# Mutating a minibinder against a carbohydrate-binding domain-containing protein

The target is a carbohydrate-binding domain-containing protein from Verrucomicrobiota.

Target sequence: MRTIRPKCWWSVPTLITILFVTACQAVAHQSSLDPKTLPSPKRVAVPRLHGTIILDGQFDEAVWAKAAQLEPFYQNDGSGPEREHTLVRLWYDSQALYLGWTCQDMDIQATMTNRDSKFWEEEVVEFFVAPKSLDRYFELQWNPLGGIFDAIITNTLDANGVSKSFQGDWGYTSKGMRSAVKLKGKLNGSSEKDEFWQVEVRLPFSDLGVKAPKPGEVWRANFYRFNRTKGLPVEQLSWSPTLLPGFHQPNRFGYLEFVR

Starting minibinder: GREIIEQFIEGLRNFVEDVGADPSRFGNQEVMDFVSSFQENLEIVKDYDEEQVAKLLKIINRIKNKLETKPNAVAEVYKDLKELLRELKKLL

Co-folded model of the target and the binder:
């Protein structure tokens, strides 16, 4: 019996929400809940792929060079820049969305391979996407060993950005999705210069229950990373920072505008 | 092996179908970009069947030559793209 649901999203059981609200009140002098004072969510144009991406465990930089480039990432709470660099590259075609993750990581730690493991307790990248409405989105995760987490989340926020209702379909499986991981460096070993890991993903639109987007169509989505380096604080990174504890803040998702 | 070839086939099939469905969305440069990317990726499978890969490269070079020498060549190369797909399937 997996208990991943309450701890996997770790955002805001009632008791944890009270503690985070207290800590956020110490920082909330900036009125983080007031839309007029928050920075705008991030936005990127996603071009159409005119090429072929082969998921063979070798990351072909040439095909990704003209993709949408999503960088830098930030500490999700707004406290500062990323410590270790994260880049996401995006393409789409008539069948699928393609994600290319590049994660600088001098201390790649991963032991879990089972689907829907608690990857956020080690190294993980996460993609949240709401193709139709903000209160229902897909959560996808990948770790350095090719582990996959997938769920459908229904999450309705109140005016303060706290979940009024939160439900996960943890049994959801992205049946057509494929991914491949490339590691450069030692897994679970000593730090080395120029260590990184990469994930290539092909996510069919049918796995999201939608048709391919037309040029000009806009989706809400966000990209996250847990980065754990021995002896340093955990990085909780986002492309479009939520500025609150946790990643499940659909009102802060960025915008993907599909072009051409 | 077989899974890699199937990815090549799926990618090319999707592109061929997109061009056939709405050719007006494609100029010479979009087709050139696709076949150049496809050609670079053929290195992954070159050792599977060097002779068949050589046939694929001949078709690709024919497509590139037409795109480089003729404005608005997409309709002309469409049949070459279909030939490329047929020959690609022979790697299965």
């Amino acid at each position: 019996m997996r208990t991943i649901r309450p701890k996997c999203w770790w955002s805001v059981p009632t008791l944890i929400t009270i503690l985070f609200v207290t800590a956020c009140q110490a920082v909330a002098h900036q009125s983080s809940l007031d839309p007029k004072t928050l920075p705008s969510p991030k936005r990127v144009a996603v071009p159409r792929l005119h090429g072929t991406i082969i998921l063979d465990g070798q990351f072909d930089e040439a095909v990704w060079a003209k993709a949408a480039q999503l960088e830098p990432f930030y500490q999700n709470d707004g406290s500062g820049p990323e410590r270790e660099h994260t880049l996401v590259r995006l393409w789409y075609d008539s069948q699928a969305l393609y994600l290319g993750w590049t994660c600088q990581d001098m201390d790649i730690q991963a032991t879990m391979t089972n689907r829907d493991s608690k990857f956020w307790e080690e190294e993980v990248v996460e993609f949240f996407v709401a193709p139709k409405s903000l209160d229902r989105y897909f959560e996808l995760q990948w770790n350095p060993l090719g582990g996959i987490f997938d769920a459908i989340i229904t999450n309705t926020l109140d005016a303060n950005g706290v979940s009024k209702s939160f439900q996960g379909d943890w049994g959801y499986t992205s049946k057509g999705m494929r991914s491949a991981v490339k590691l450069k460096g030692k897994l679970n070993g000593s730090s080395e210069k120029d260590e990184f890991w990469q994930v290539e993903v092909r996510l069919p639109f049918s796995d999201l229950g939608v048709k391919a987007p037309k040029p000009g169509e806009v989706w809400r989505a966000n990209f996250y990373r847990f980065n754990r380096t021995k002896g340093l604080p955990v990085e909780q990174l986002s492309w479009s920072p939520t500025l609150l504890p946790g990643f499940h803040q659909p009102n802060r998702f960025g915008y993907l505008e599909f072009v051409r | 092996g077989r899974e890699i070839i199937e990815q090549f086939i799926e990618g090319l099939r999707n592109f061929v179908e997109d061009v056939g469905a709405d050719p007006s969305r494609f100029g010479n440069q979009e087709v050139m970009d696709f076949v150049s990317s496809f050609q670079e990726n053929l290195e992954i499978v070159k050792d599977y069947d060097e002779e068949q890969v050589a046939k694929l490269l001949k078709i690709i070079n024919r497509i590139k030559n037409k795109l480089e020498t003729k404005p608005n060549a997409v309709a002309e190369v469409y049949k070459d793209l279909k030939e490329l797909l047929r020959e690609l399937k022979k790697l299965l």

All structures and binding effects here are computed, and confirming them would take experiments.

1. What happens to binding when the starting binder carries E30Y? Result: Binding is predicted to deteriorate sharply. Glu30, in the binder's second helix, rests against the target's His50. With tyrosine there, the binder can no longer be placed on the target with confidence. A bulky ring may fit poorly where a flexible acid sat, or the negative charge itself may matter. The starting design remains the current lead.

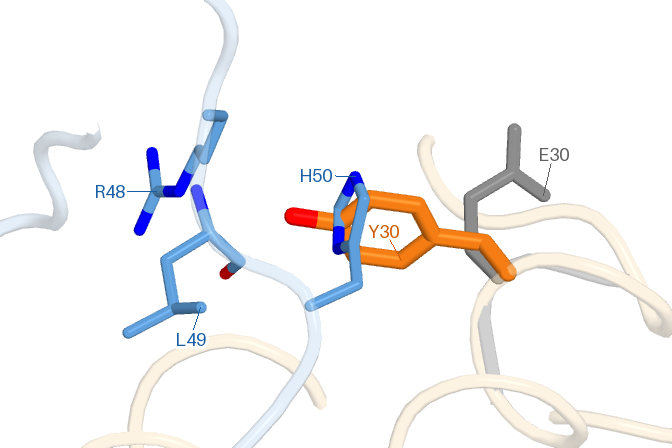
E30Y overlaid on the earlier design's pose near target Arg48, Leu49 and His50, with the old side chain gray, the new one orange and target residues blue. Throughout, dashed lines are the polar contacts of just the one model drawn; the text goes by what most predictions agree on, which may be fewer bonds.

2. What happens if we go with F34I? Result: Predicted binding gets much weaker. Phe34, also in the binder's second helix, lies against target His50 and Gly51, and its backbone forms a hydrogen bond with the backbone of His50. The isoleucine design has no reliable bound arrangement. Isoleucine is hydrophobic too, but its shorter, branched shape probably cannot cover this surface as a flat ring does.

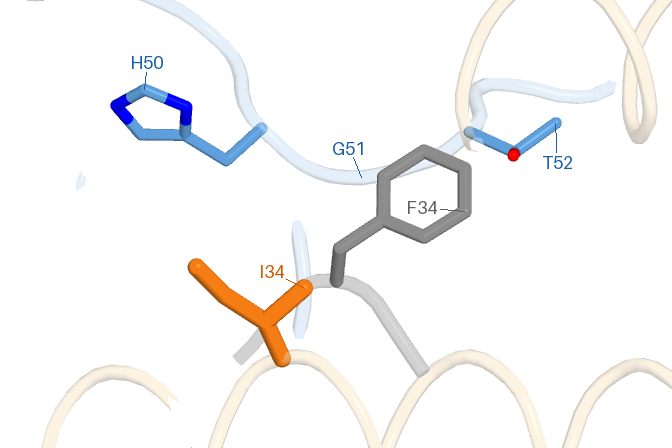
F34I beside target His50, Gly51 and Thr52.

3. Does the F8Y design show enhanced predicted affinity over the current lead? Result: No, its computed affinity is greatly diminished. Phe8 extends from the binder's first helix to meet target Ile54. Tyrosine adds only a hydroxyl, yet the modelled complex becomes uncertain. One reading is that this nonpolar contact offers neither room nor a hydrogen-bond partner for the extra polar group.

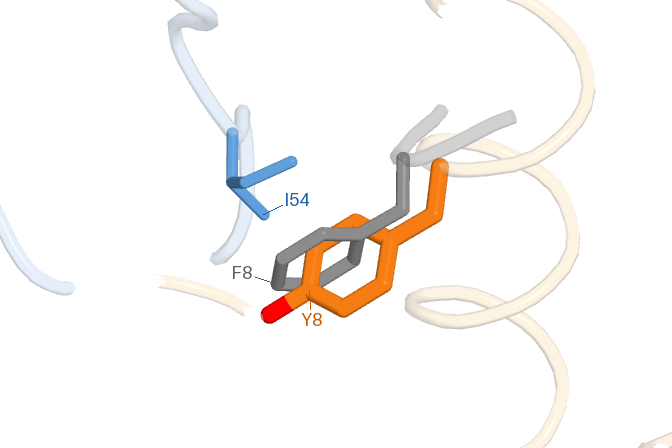
F8Y next to target Ile54.

4. Is the F15M design expected to be a stronger binder than the current lead? Result: No, it is predicted to be far weaker. Phe15, in the binder's first helix, has no consistent contact with the target, and the methionine design yields no trustworthy complex. Direct contacts do not explain the loss. The aromatic ring may support the binder's own structure in a way that a flexible methionine cannot.

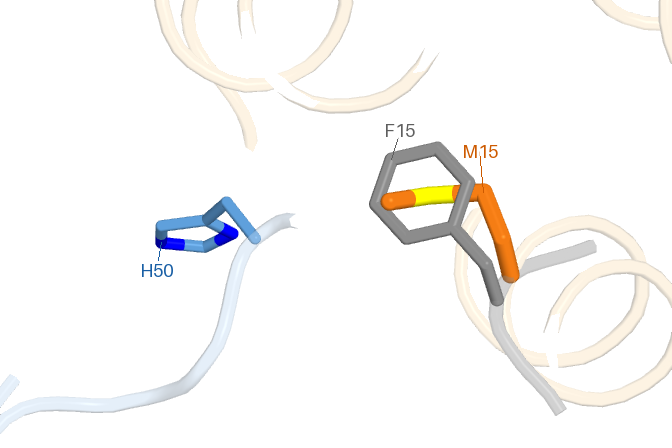
F15M superimposed on the earlier design's pose, with target His50.

5. In which direction does F8D push binding? Result: Steeply downward, in the prediction. Binder Phe8 gives target Ile54 a hydrophobic partner, whereas aspartate offers a short, charged group that is costly to remove from water. No convincing docked structure emerges. Together with F8Y, this suggests that position 8 needs a nonpolar side chain.

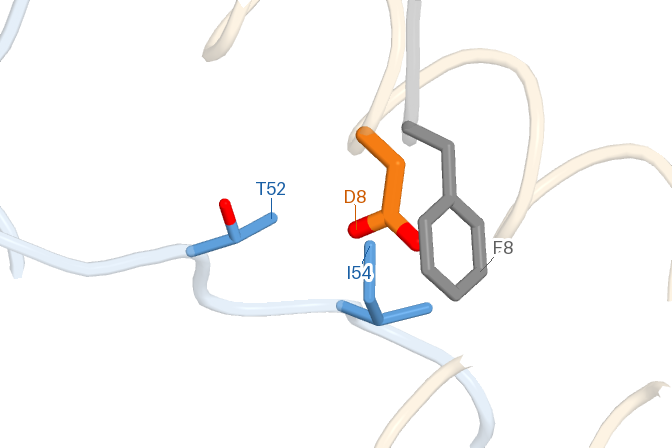
F8D laid over the earlier design's pose, near target Thr52 and Ile54.

6. True or false: I44H weakens predicted binding. Result: True, the design is computed to bind far more weakly. Ile44, in the binder's second helix, is another residue that leans on target Ile54. With histidine, the binder's position on the target is unresolved. A rigid, polar ring is plausibly a poor substitute for an aliphatic chain against that isoleucine.

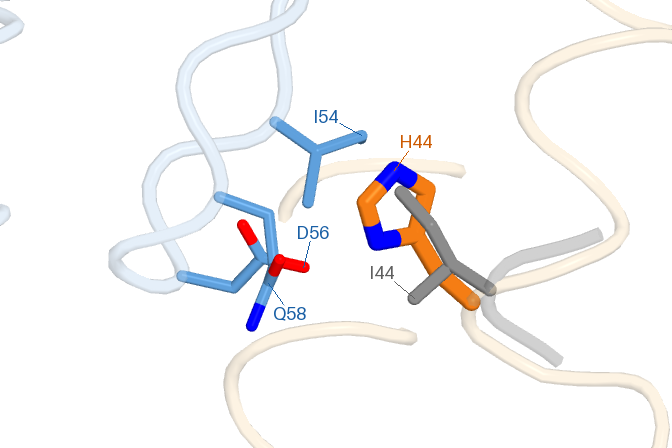
I44H with target Ile54, Asp56 and Gln58.

7. What happens to binding when the binder carries I44F? Result: Binding is expected to deteriorate badly. Phenylalanine keeps binder position 44 hydrophobic, but the original contact with target Ile54 gives way to a complex too uncertain to interpret. Since histidine and phenylalanine both fare poorly, ring shape looks like a more likely problem than polarity alone.

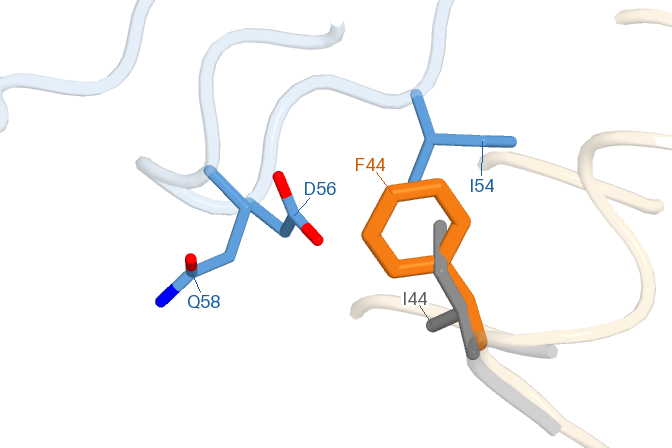
I44F alongside target Ile54, Asp56 and Gln58.

8. What happens if we go with N14E? Result: Modelled binding gets much weaker. Asn14, in the binder's first helix, sits against target Gln95, and the glutamate design finds no dependable placement. The mutation puts a negative charge between the binder's own Glu10 and Asp18, which form salt bridges with target arginines. Crowding acids along one helix face may unsettle that arrangement.

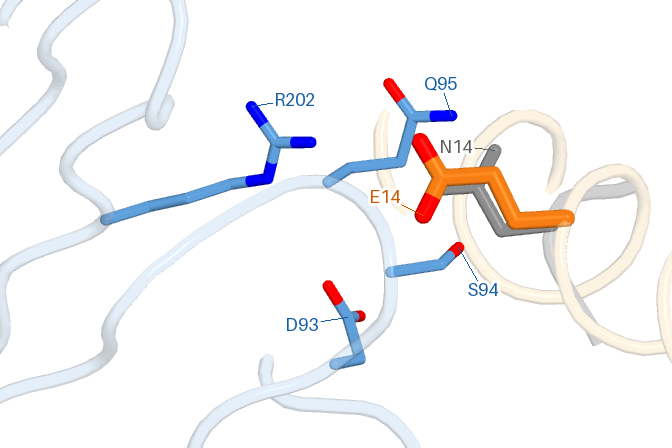
N14E overlaid on the earlier design's pose, among target Asp93, Ser94, Gln95 and Arg202.

9. Does the I44K design show enhanced predicted affinity over the current lead? Result: Yes, computed affinity is enhanced. Like the isoleucine it replaces, binder Lys44 touches target Ile54, but it also reaches target Asp56 and forms a salt bridge with it. A close approach between like charges, binder Glu40 and target Asp60, disappears as well. Lysine seems to suit this boundary between nonpolar and acidic surface, with a flexible carbon chain for one and a positive tip for the other. I44K is carried forward in the new lead.

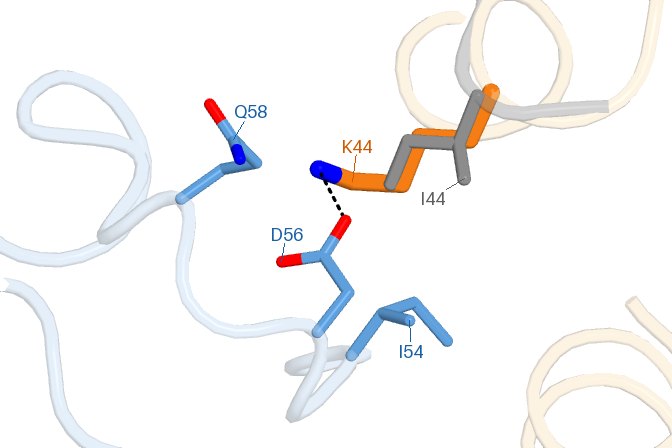
I44K beside target Ile54, Asp56 and Gln58.

10. Is the design with Q7R added expected to bind more strongly than the current lead? Result: No, it is predicted to be far weaker. Gln7, in the binder's first helix, nestles against target Ile54 and Leu55 and hydrogen bonds to the Leu55 backbone. The arginine design has no well-defined binding mode. Arginine is longer, charged and unable to accept a hydrogen bond through its side chain, so it may fail to reproduce the amide's close fit.

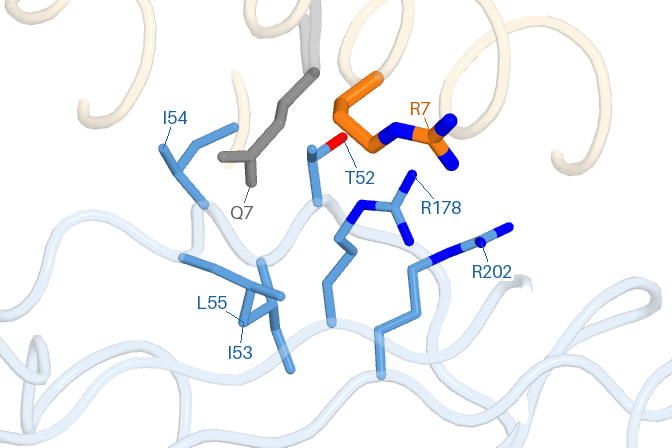
Q7R with target Thr52, Ile53, Ile54, Leu55, Arg178 and Arg202.

11. In which direction does N41I push binding? Result: Predicted binding moves a long way downward. In the current lead, Asn41 on the second helix hydrogen bonds to both the backbone and the side chain of target Thr52, while touching target Ile54. An isoleucine side chain can make neither bond, and the design cannot be docked reliably. Extra hydrophobic surface near Ile54 apparently does not make up for those polar interactions.

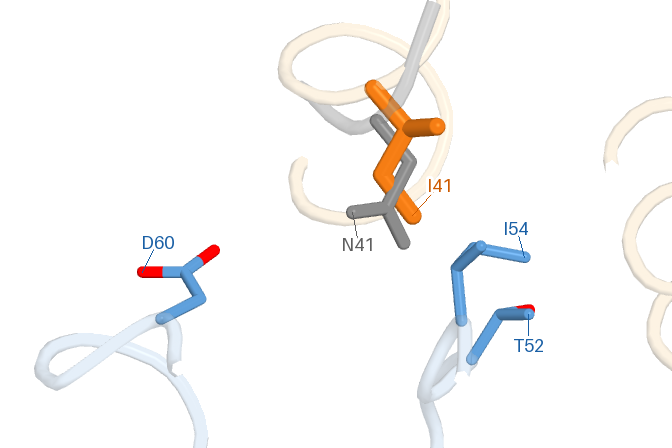
N41I near target Thr52, Ile54 and Asp60.

12. True or false: N41H weakens predicted binding. Result: True, the design is computed to be weaker. Binder His41 touches target Thr52, Ile54 and Asp60, but trades asparagine's hydrogen bonds to Thr52 for a bond to Asp60. Elsewhere, binder Asp18 gains packing against target Arg48, and binder Asp33 gains a salt bridge to target Lys66. However, binder Lys44 loses its hold on target Ile54 and Asp56, salt bridge included, and binder Glu40 again comes close to the like-charged target Asp60. The larger side chain seems to shift the interface at a net cost, so the current lead keeps Asn41.

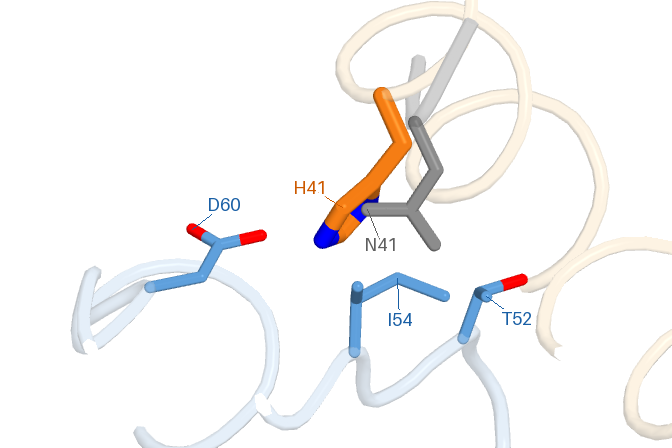
N41H with target Thr52, Ile54 and Asp60.

13. What happens to binding when the binder carries F34Q? Result: It is predicted to deteriorate severely. In the current lead, Phe34 spreads across target His50, Gly51 and Thr52. With glutamine, no credible bound structure is found. Glycine has no side chain, so it leaves backbone open for a ring to lie on, and a slender polar amide is probably a poor cover for that patch.

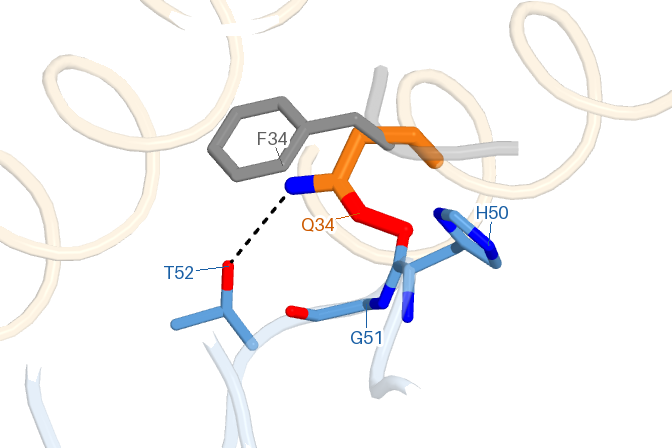
F34Q next to target His50, Gly51 and Thr52.

14. What happens if we go with F34L? Result: Computed binding gets much weaker. Leucine is a common stand-in for phenylalanine, yet removing the binder's ring from target His50, Gly51 and Thr52 again leaves the complex in doubt. With isoleucine, glutamine and leucine all falling far behind, the likely requirement is the breadth and flatness of the ring, beyond simple hydrophobicity.

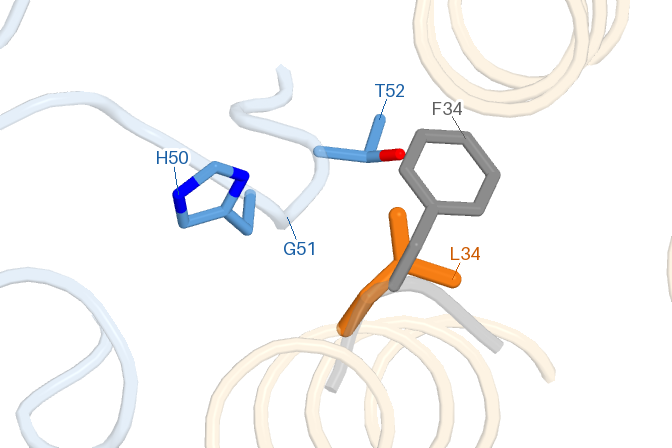
F34L alongside target His50, Gly51 and Thr52.

15. Does the N14Y design show enhanced predicted affinity over the current lead? Result: No, the two are computed to be comparable. Binder Tyr14 rests on target Gln95, as asparagine does. Binder Arg25 also stops approaching the like-charged target Arg48, with no evident benefit. Position 14 can apparently take a much larger neutral residue, which points to charge rather than size as the trouble with N14E. The mutation is not carried forward.

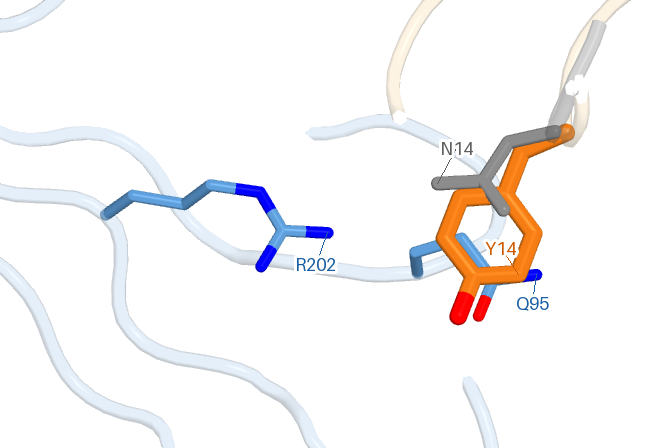
N14Y beside target Gln95 and Arg202.

16. Is the design with F15Y added expected to be a stronger binder than the current lead? Result: Yes, it is predicted to be far stronger. Where binder Phe15 has no lasting target contact, Tyr15 both presses against target His50 and hydrogen bonds to it. Binder Phe26, in a loop, now meets His50 too, and binder Asp33 forms a salt bridge with target Lys66. Tyrosine probably works because it keeps the ring that F15M removes and adds a hydroxyl within reach of a partner. The same swap fares very poorly at binder position 8, where the target neighbor is nonpolar. F15Y joins I44K in the current lead.

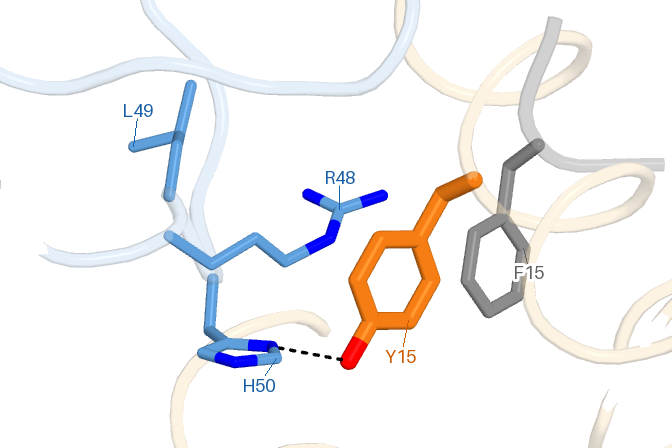
F15Y with target Arg48, Leu49 and His50.

17. In which direction does G27T push binding? Result: Upward, according to the prediction. Gly27, in the loop between the binder's first two helices, makes no regular contact with the target, and Thr27 only grazes target Arg260. So faint a contact does not explain the gain. Threonine allows less backbone freedom than glycine and might steady the loop carrying binder Phe26. The mutation is kept.

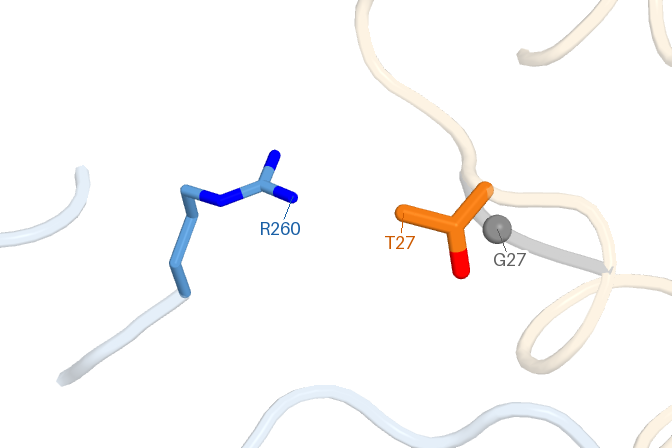
G27T near target Arg260.

The best design overall is F15Y+G27T+I44K. It has a confidently modelled interface and is predicted to bind far better than the starting minibinder.

Final sequence: GREIIEQFIEGLRNYVEDVGADPSRFTNQEVMDFVSSFQENLEKVKDYDEEQVAKLLKIINRIKNKLETKPNAVAEVYKDLKELLRELKKLL

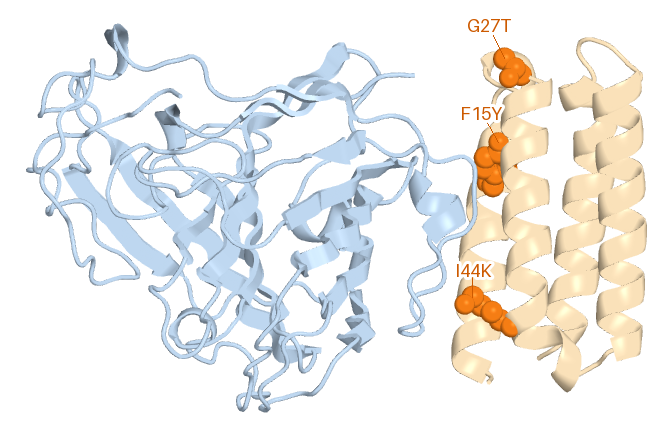
The whole final complex, with the target pale blue, the binder pale orange and the side chains of F15Y+G27T+I44K as orange spheres.

The predictions favor a binder that closely follows the target's loop from His50 to Asp56. Target Ile54 is the hydrophobic center, surrounded by binder Ile4, Gln7, Phe8, Asn41 and Lys44. Position 8 does best with a nonpolar ring, and position 44 with a flexible, positive side chain, which in the final design pairs with target Asp56 and Asp60. Neutral amides are favored at binder positions 7 and 41, where they hydrogen bond to the target backbone at Leu55 and Thr52, respectively.

Around target His50 and Gly51, the predictions favor phenylalanine at binder position 34 and a hydrogen-bonding tyrosine at 15, with threonine preferred to glycine at loop position 27. Binder Glu30 is worth keeping too: it touches His50 and, in the final design, forms a salt bridge with target Arg260. Other charges are matched around the site, with binder Glu10 meeting target Arg178 and Arg202, binder Asp18 meeting target Arg48, and binder Asp33 meeting target Lys66, although none of these three acids is mutated here.

On the binder, the predictions argue against giving up the ring at 15 or 34, introducing one at 30, 41 or 44, and adding polarity at 8. They also disfavor arginine at 7, isoleucine at 41 and glutamate at 14, a position where neutral asparagine and tyrosine serve about equally well.